Side-chain swaps in a nanobody designed against SH3BG

A methionine on a strand of the target, the SH3BG protein of Neognathae, was the most distinctive residue of the site: three hydrophobic side chains of the starting nanobody converged on it. Around it lay aromatic, amide and acidic residues. All structures and binding effects described here were computed rather than measured.

Target sequence: SLIFIYCISRSNGMLFFLFPTQIKKKQQEVVGFLEANKIDFQQMDIAGDEDNRKWMRENVPGEKKPQNGIPLPPQIFNEERYCGDFESFFSAKEENIIYSFLGLAPPPGTKVCTAVLPWGSFI

Starting nanobody: DVQLVESGGGLVQPGGSLRLSCAASGRTVRLNNRGWFRQAPGKEREFVVAINFKDKTKDAVSLEGRFTISRDNAKNTVYLQINSLRPEDTAVYYCASLALLSFSVKEDEEYYDYWGQGTLVTVSS

This is the structural model for those sequences.
């Protein structure tokens, strides 16, 4: 499966410079983490691409949406399955469950903790 | 960096068929939106056909469905099938790719970030 990051891209030129620095830093932290861990991913621009923005808005769960706007990037999906936003990503990193968060098999040699995963299956 | 290399061009007879290939390499996004454009002598480059990362396609209406794009993700390659070739199809054919993925099928060349060198198709008259 493939990880998709819905984000603000530099290829949008002037629109990239209009977004808050904090959003850019959060996106860079997610992308940098995935690159450092050799996790395959694709970036989906939502600043200049209306169809990408629409898809993201329609597929992010209601509790993660601002009342009258587009969910804040970055938004992380495994294929079409929602993984979470930056806050969820950060929490998954702190709890050392990033591969479970992304819906990916852990790297070879990774020890599984004794904690029960949310969906209750060990397979 | 993504590099695109077209192949399969050459001399063909009117009414014939030809399949062009466009292999991508480098820092590749296997699902990149890809497009085919062409430039006839003395004319501006024009849109031919394109495919998005979900395999949705769009072709130029003026070409009457004679041009079909397909994708082989295992080879990181897209193809252009050209049927019922006419002398006015003589052109340099270029493949192009978006740097990022889009649900849209982009028809304007300004959206495309990477371009191949082109391959010449000549239809004898």
């Amino acid at each position: 499966s493939l990880i998709f990051i819905y984000c603000i891209s530099r290829s949008n030129g002037m629109l990239f410079f209009l977004f808050p620095t904090q959003i850019k830093k959060k996106q860079q932290e997610v992308v940098g983490f995935l690159e450092a861990n050799k996790i395959d991913f694709q970036q989906m621009d939502i600043a200049g691409d209306e169809d990408n923005r629409k898809w993201m808005r329609e597929n992010v769960p209601g509790e993660k949406k601002p009342q009258n706007g587009i969910p804040l990037p970055p938004q992380i999906f495994n294929e079409e399955r929602y993984c979470g936003d930056f806050e969820s990503f950060f929490s998954a990193k702190e709890e050392n469950i990033i591969y479970s968060f992304l819906g990916l098999a852990p790297p070879p040699g990774t020890k599984v903790c004794t904690a029960v995963l949310p969906w209750g299956s060990f397979i | 960096d993504v590099q695109l290399v077209e192949s399969g061009g050459g001399l063909v007879q009117p009414g014939g068929s030809l399949r062009l290939s466009c292999a991508a390499s480098g820092r590749t996004v296997r699902l990149n939106n890809r497009g085919w454009f062409r430039q006839a002598p003395g004319k501006e480059r024009e849109f031919v056909v394109a495919i998005n990362f979900k395999d949705k396609t769009k072709d130029a209406v003026s070409l009457e469905g004679r041009f079909t794009i397909s994708r082989d993700n295992a080879k990181n390659t897209v193809y252009l099938q050209i049927n019922s070739l006419r002398p006015e199809d003589t052109a340099v054919y270029y493949c192009a790719s978006l740097a990022l993925l889009s649900f849209s099928v982009k028809e304007d060349e300004e959206y495309y970030d990477y371009w191949g060198q082109g391959t010449l198709v000549t239809v004898s008259s």

Numbering runs sequentially along each chain and follows no antibody scheme. At the start, binder Phe53 in the CDR2 loop lay against target Phe4 and that methionine, Met44, while binder Lys54 paired with target Glu80. In the binder's CDR3, Leu101 rested on target Gln42 and Met44, and Phe103 sat among target Tyr6, Met44, Asp51, Asn52 and Trp55. Binder Ser102 and Ser104 hydrogen-bonded to target Asp49 and Asp51, respectively. Each trial applied its swaps to the current lead, the best nanobody up to that point.

In the first trial, scoring F103H suggested better binding to the target. Histidine kept most of the phenylalanine's packing and its backbone hydrogen bond to target Asn52, giving up target Met44 but adding a hydrogen bond to target Tyr6. A ring with polar nitrogens probably suited a pocket containing a tyrosine hydroxyl. This variant became the current lead.

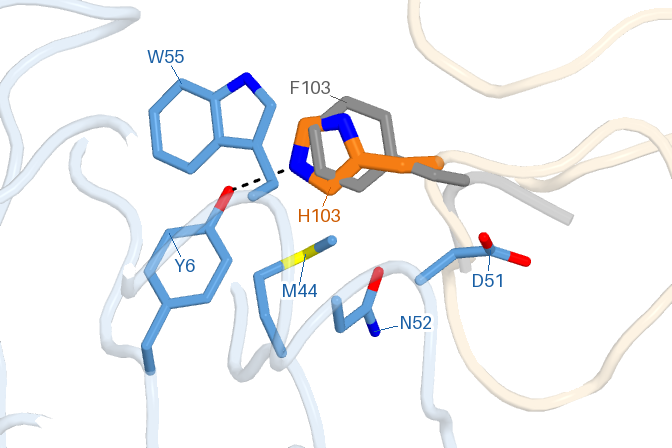
The F103H swap, with the old side chain in gray, the new one in orange, and target Tyr6, Met44, Asp51, Asn52 and Trp55 in blue. The close-ups each come from a single predicted structure, whose polar contacts are dashed; the text counts only contacts that most of the models share.

With L31H and S104T together, interaction with the target was predicted to be strongly disfavoured. Binder position 31, in CDR1, only grazed target Leu2 with either side chain. Binder Thr104 kept the hydrogen bond to target Asp51 but lost the serine's packing there. These small changes did not explain so large a drop, and neither swap was kept.

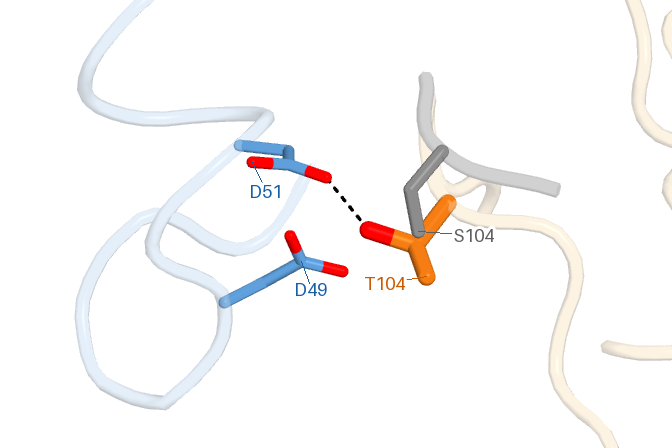
The S104T swap beside target Asp49 and Asp51.

Per the model, binding after K54R stayed about level with the current lead. In that lead, binder Lys54 only brushed target Glu79 and Glu80, whereas arginine formed a salt bridge with Glu79 and lay against target Phe4. The cost of stripping water from the charges may have offset the new contacts. The lead was unchanged.

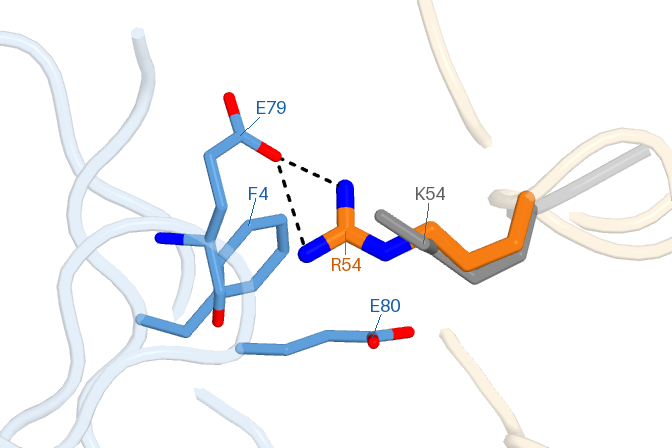
The K54R swap with target Phe4, Glu79 and Glu80.

Scoring K54R together with L100Y suggested better binding. Binder Leu100 had scarcely reached the target, but tyrosine packed against target Arg10, Asp45 and Asp49 and hydrogen-bonded to Asp49. Binder Arg54 again paired with target Glu79, and binder Leu101 gained a backbone-to-backbone hydrogen bond with target Gln43. Since K54R alone had made little difference, the tyrosine was the likelier source of the gain, though the two may have cooperated. Both swaps were carried forward.

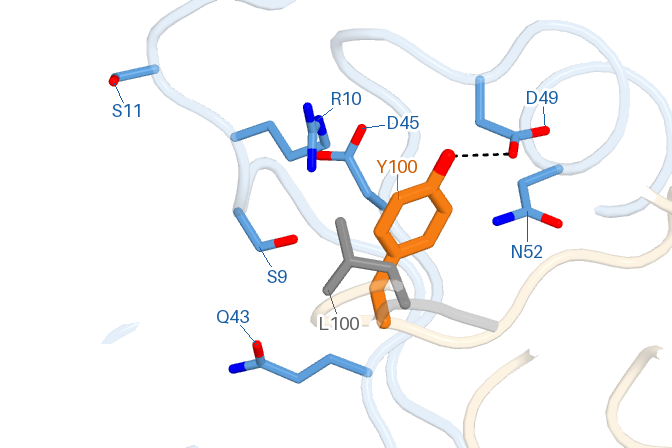
The L100Y swap among target residues including Arg10, Asp45 and Asp49.

Under the variant carrying H103F and D113A, the computed interaction was strongly disfavoured. Phenylalanine kept the histidine's packing but could not hydrogen-bond to target Tyr6, and alanine removed the salt bridge from binder Asp113, in CDR3, to target Arg10. The bridge from binder Arg54 to target Glu79 also disappeared. The result agreed with the earlier preference for histidine, although the loss could not be divided between the swaps. Both were discarded.

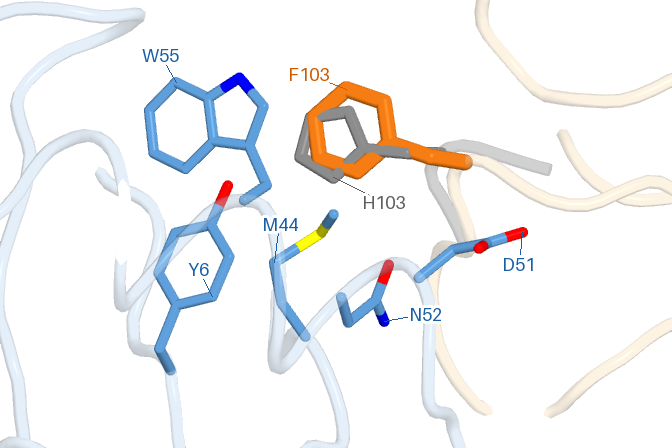
The H103F swap with target Tyr6, Met44, Asp51, Asn52 and Trp55.

Modelled binding after D113Q moved neither clearly up nor down. Glutamine gave up the salt bridge to target Arg10 and barely reached target Ser11, and binder Tyr100 also lost contact with Arg10. That target arginine therefore seemed to contribute little. The current lead kept its aspartate.

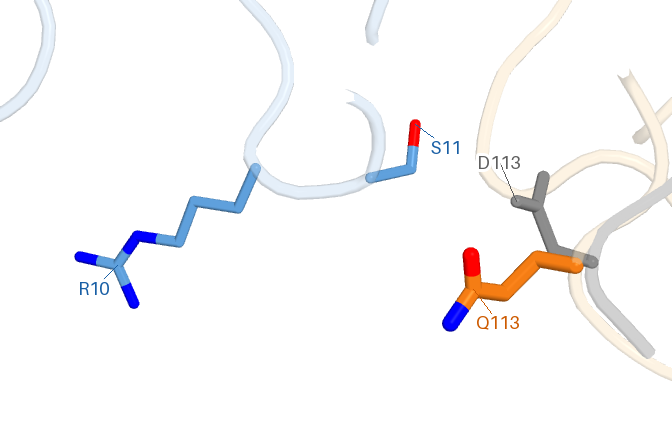
The D113Q swap near target Arg10 and Ser11.

Scoring the combination of R54K, Y100F, L101F and Y111S suggested poorer binding. Binder Lys54 paired with target Glu80 in place of Glu79. Binder Phe100, lacking a hydroxyl, lost the hydrogen bond to target Asp49 and lay on target Gln43. Binder Phe101 reached target Leu2 but lost the backbone bond to Gln43, while binder Ser111 lost the tyrosine's faint contacts. No single swap could be blamed, and none was kept.

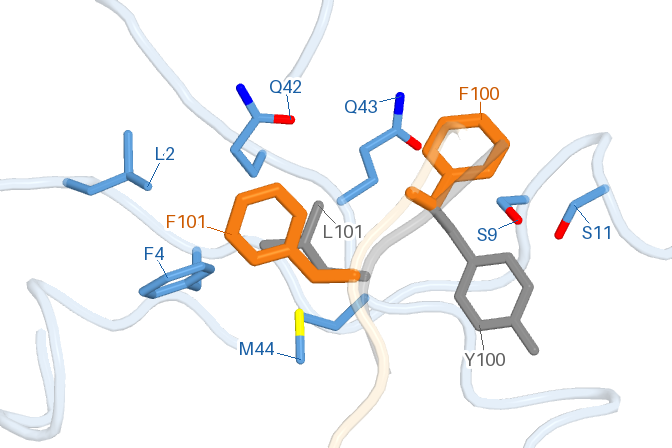
The L101F and Y100F swaps with target residues including Leu2, Phe4, Gln42, Gln43 and Met44.

With L101F alone, interaction with the target was predicted to be disfavoured. Like leucine, phenylalanine touched target Phe4, Gln42 and Met44 and made both backbone hydrogen bonds. Elsewhere, however, binder Leu31 left target Gln42, and binder Lys106 lost a salt bridge to target Asp51. The larger ring may have fitted only by disturbing other parts of the interface. Leucine stayed.

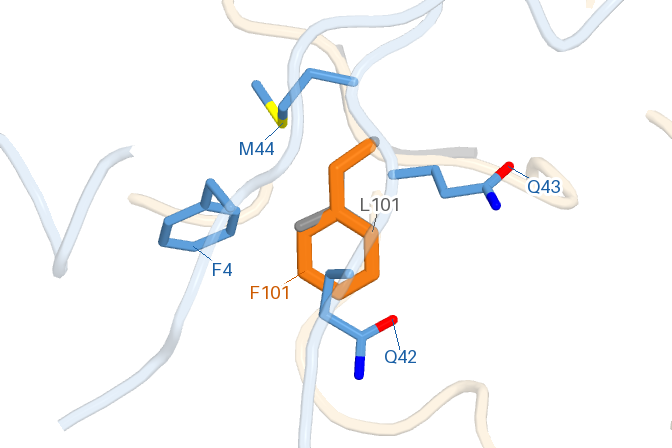
The L101F swap against target Phe4, Gln42, Gln43 and Met44.

Per the model, binding after L31F, F53W, Y111R and D113A moved upward. Binder Phe31 kept the leucine's contacts with target Leu2 and Gln42, and binder Trp53 kept those with target Phe4 and Met44, each plausibly covering more surface. Binder Arg111 hydrogen-bonded to the backbone of target Gly48, a residue the tyrosine had only skimmed. Binder Ala113 gave up the bridge to target Arg10, which again appeared dispensable. The gain belonged to the group, and all four swaps entered the current lead.

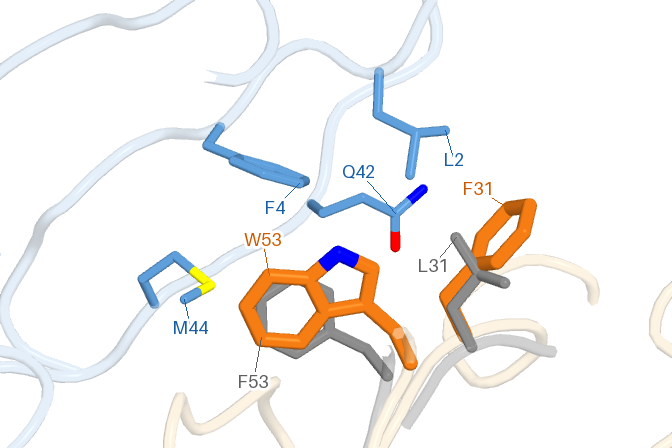
The F53W and L31F swaps with target Leu2, Phe4, Gln42 and Met44.

Scoring S102Y suggested much poorer binding. Binder Ser102 had hydrogen-bonded to target Asp49, whereas tyrosine bonded to target Asp45 and packed against both aspartates. Binder Tyr100 also lost its hydrogen bond and packing with Asp49. The bulky ring apparently disrupted two bonds to that loop residue, and the swap was dropped.

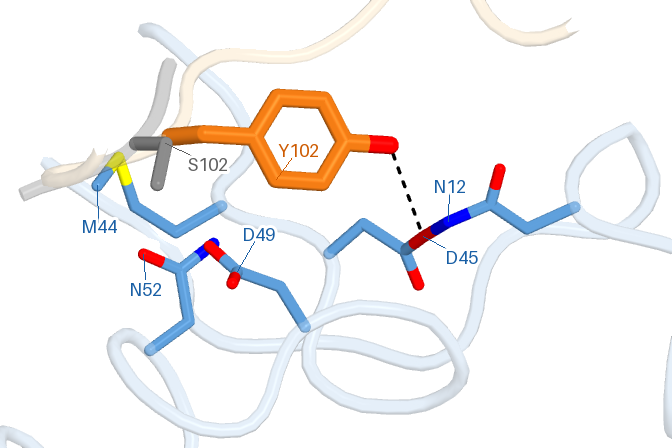
The S102Y swap with target Asn12, Met44, Asp45, Asp49 and Asn52.

Under L101F, now applied to the newer lead, the predicted interaction was strongly disfavoured. The ring kept the leucine's contacts and added target Phe4, but binder Phe31 lost target Leu2 and Gln42, which binder Arg30 touched instead. As before, phenylalanine here coincided with binder position 31 leaving Gln42, suggesting crowding around that target residue. Leucine was retained.

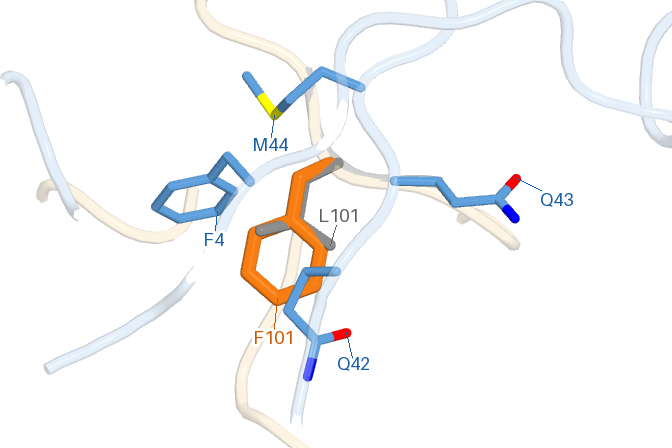
The L101F swap in the newer lead, beside target Phe4, Gln42, Gln43 and Met44.

Modelled binding after H103P fell far below that of the current lead. Proline touched only target Asp51, losing the hydrogen bonds to target Tyr6 and Asn52 and the packing against target Met44, Asn52 and Trp55. With no aromatic ring or backbone NH, it probably could neither fill the pocket nor preserve the loop's shape. Histidine stayed.

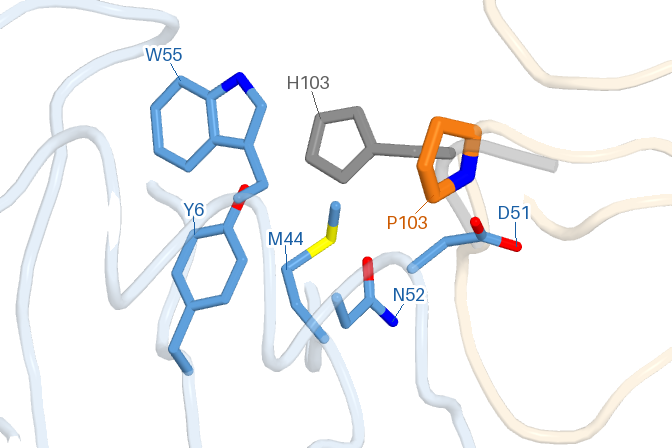
The H103P swap among target Tyr6, Met44, Asp51, Asn52 and Trp55.

Scoring W53I with L101Q suggested much poorer binding. Binder Ile53 still touched target Phe4 but no longer reached target Met44. Binder Gln101 kept the leucine's packing partners and hydrogen-bonded to target Gln42 and the Gln43 backbone, but the backbone-to-backbone bond was lost. The new polar contacts seemingly did not repay the thinner hydrophobic cover on Met44. Neither swap was tested alone, and both were set aside.

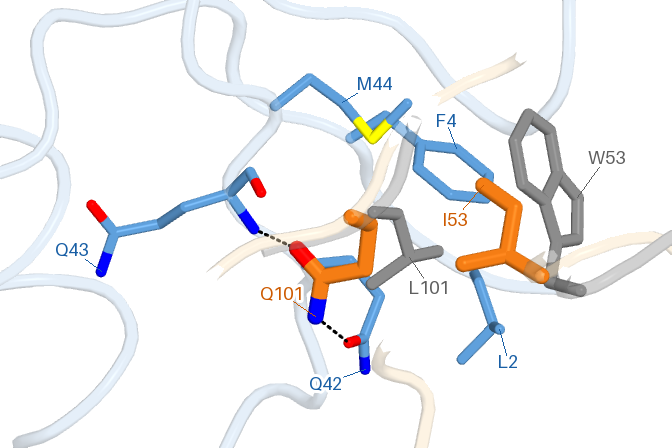
The L101Q and W53I swaps with target Leu2, Phe4, Gln42, Gln43 and Met44.

With A99P and Y100F, interaction was expected to be strongly disfavoured. Binder Pro99 lost the alanine's slight contact with target Ser11. Binder Phe100 lay against target Ser9, Ser11 and Asp45 but no longer packed against or bonded to target Asp49. The missing hydroxyl, a CDR3 backbone constrained by proline, or both could have been responsible. The current lead stood.

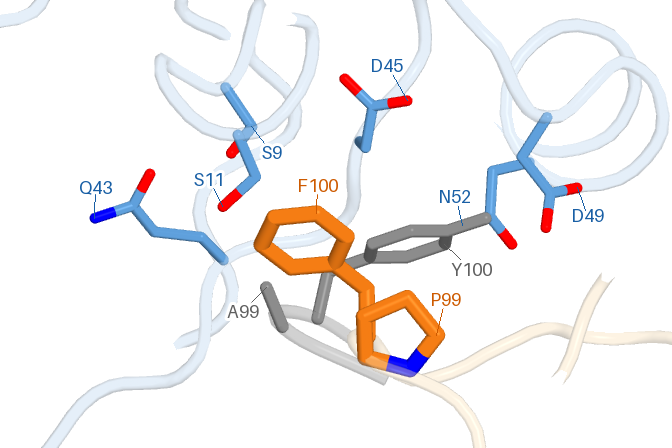
The Y100F and A99P swaps with target residues including Ser9, Ser11, Asp45 and Asp49.

Per the model, binding after F31H and Y100S moved sharply downward. Binder His31 only grazed target Leu2, where phenylalanine had covered both Leu2 and Gln42. Binder Ser100 bonded to the backbone of target Gln43 and Asp45 but lost the tyrosine's packing and its bond to target Asp49. Reduced packing at both positions was a plausible cause, and neither swap was kept.

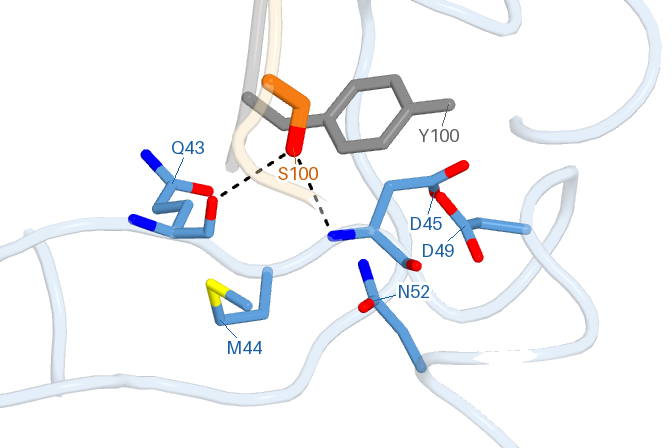
The Y100S swap with target Gln43, Met44, Asp45, Asp49 and Asn52.

Scoring S102L suggested much poorer binding. Leucine lacks the hydroxyl through which binder Ser102 had bonded to target Asp49, but the modelled arrangement was too uncertain for its contacts to explain the result. Taken with S102Y, the trial pointed to a need for a small hydrogen-bonding side chain here. Serine stayed.

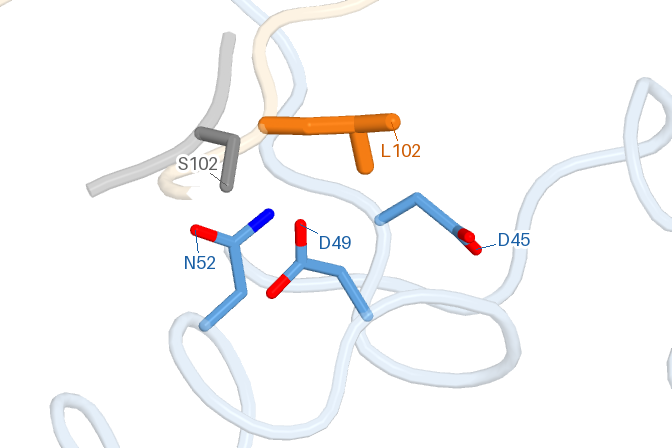
The S102L swap with target Asp45, Asp49 and Asn52.

The best design overall came from the ninth trial and carried L31F, F53W, K54R, L100Y, F103H, Y111R and D113A. It was predicted to bind far better than the starting nanobody, and its interface was modelled with confidence.

Final nanobody: DVQLVESGGGLVQPGGSLRLSCAASGRTVRFNNRGWFRQAPGKEREFVVAINWRDKTKDAVSLEGRFTISRDNAKNTVYLQINSLRPEDTAVYYCASLAYLSHSVKEDEERYAYWGQGTLVTVSS

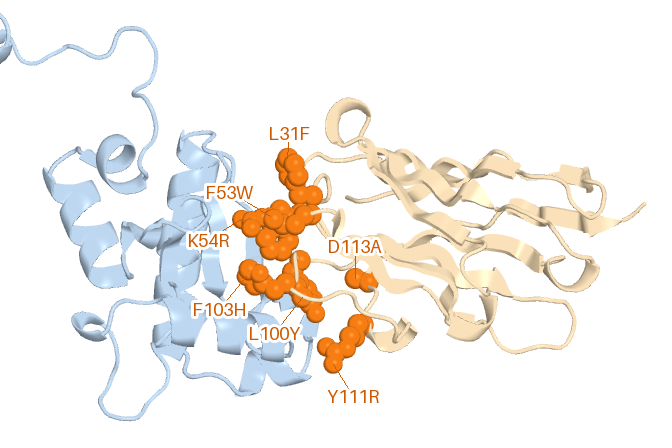
The whole final complex, with the target in pale blue, the binder in pale orange and the side chains that differ from the start as orange spheres.

Overall, the predictions favoured an interface carried by binder positions 100 to 104. They preferred tyrosine at 100 and serine at 102, both hydrogen-bonded to target Asp49, and leucine at 101 against target Gln42 and Met44. At 103 they preferred histidine, which packed against target Trp55 while bonding to target Tyr6. Binder Ser104 and Lys106 engaged target Asp51, though neither was tested alone. Around this core, the favoured design placed large aromatics at binder positions 31 and 53 over target Leu2, Phe4, Gln42 and Met44, and arginine at 111 by the target Gly48 backbone, features supported only as a group. Either lysine or arginine appeared acceptable at binder position 54, near target Glu79 and Glu80, and a salt bridge to target Arg10 seemed unnecessary. On the binder, the predictions argued against bulk at 102, phenylalanine at 101 and proline at 103. Less directly, they also argued against replacing Tyr100 or thinning the hydrophobic cover on target Met44.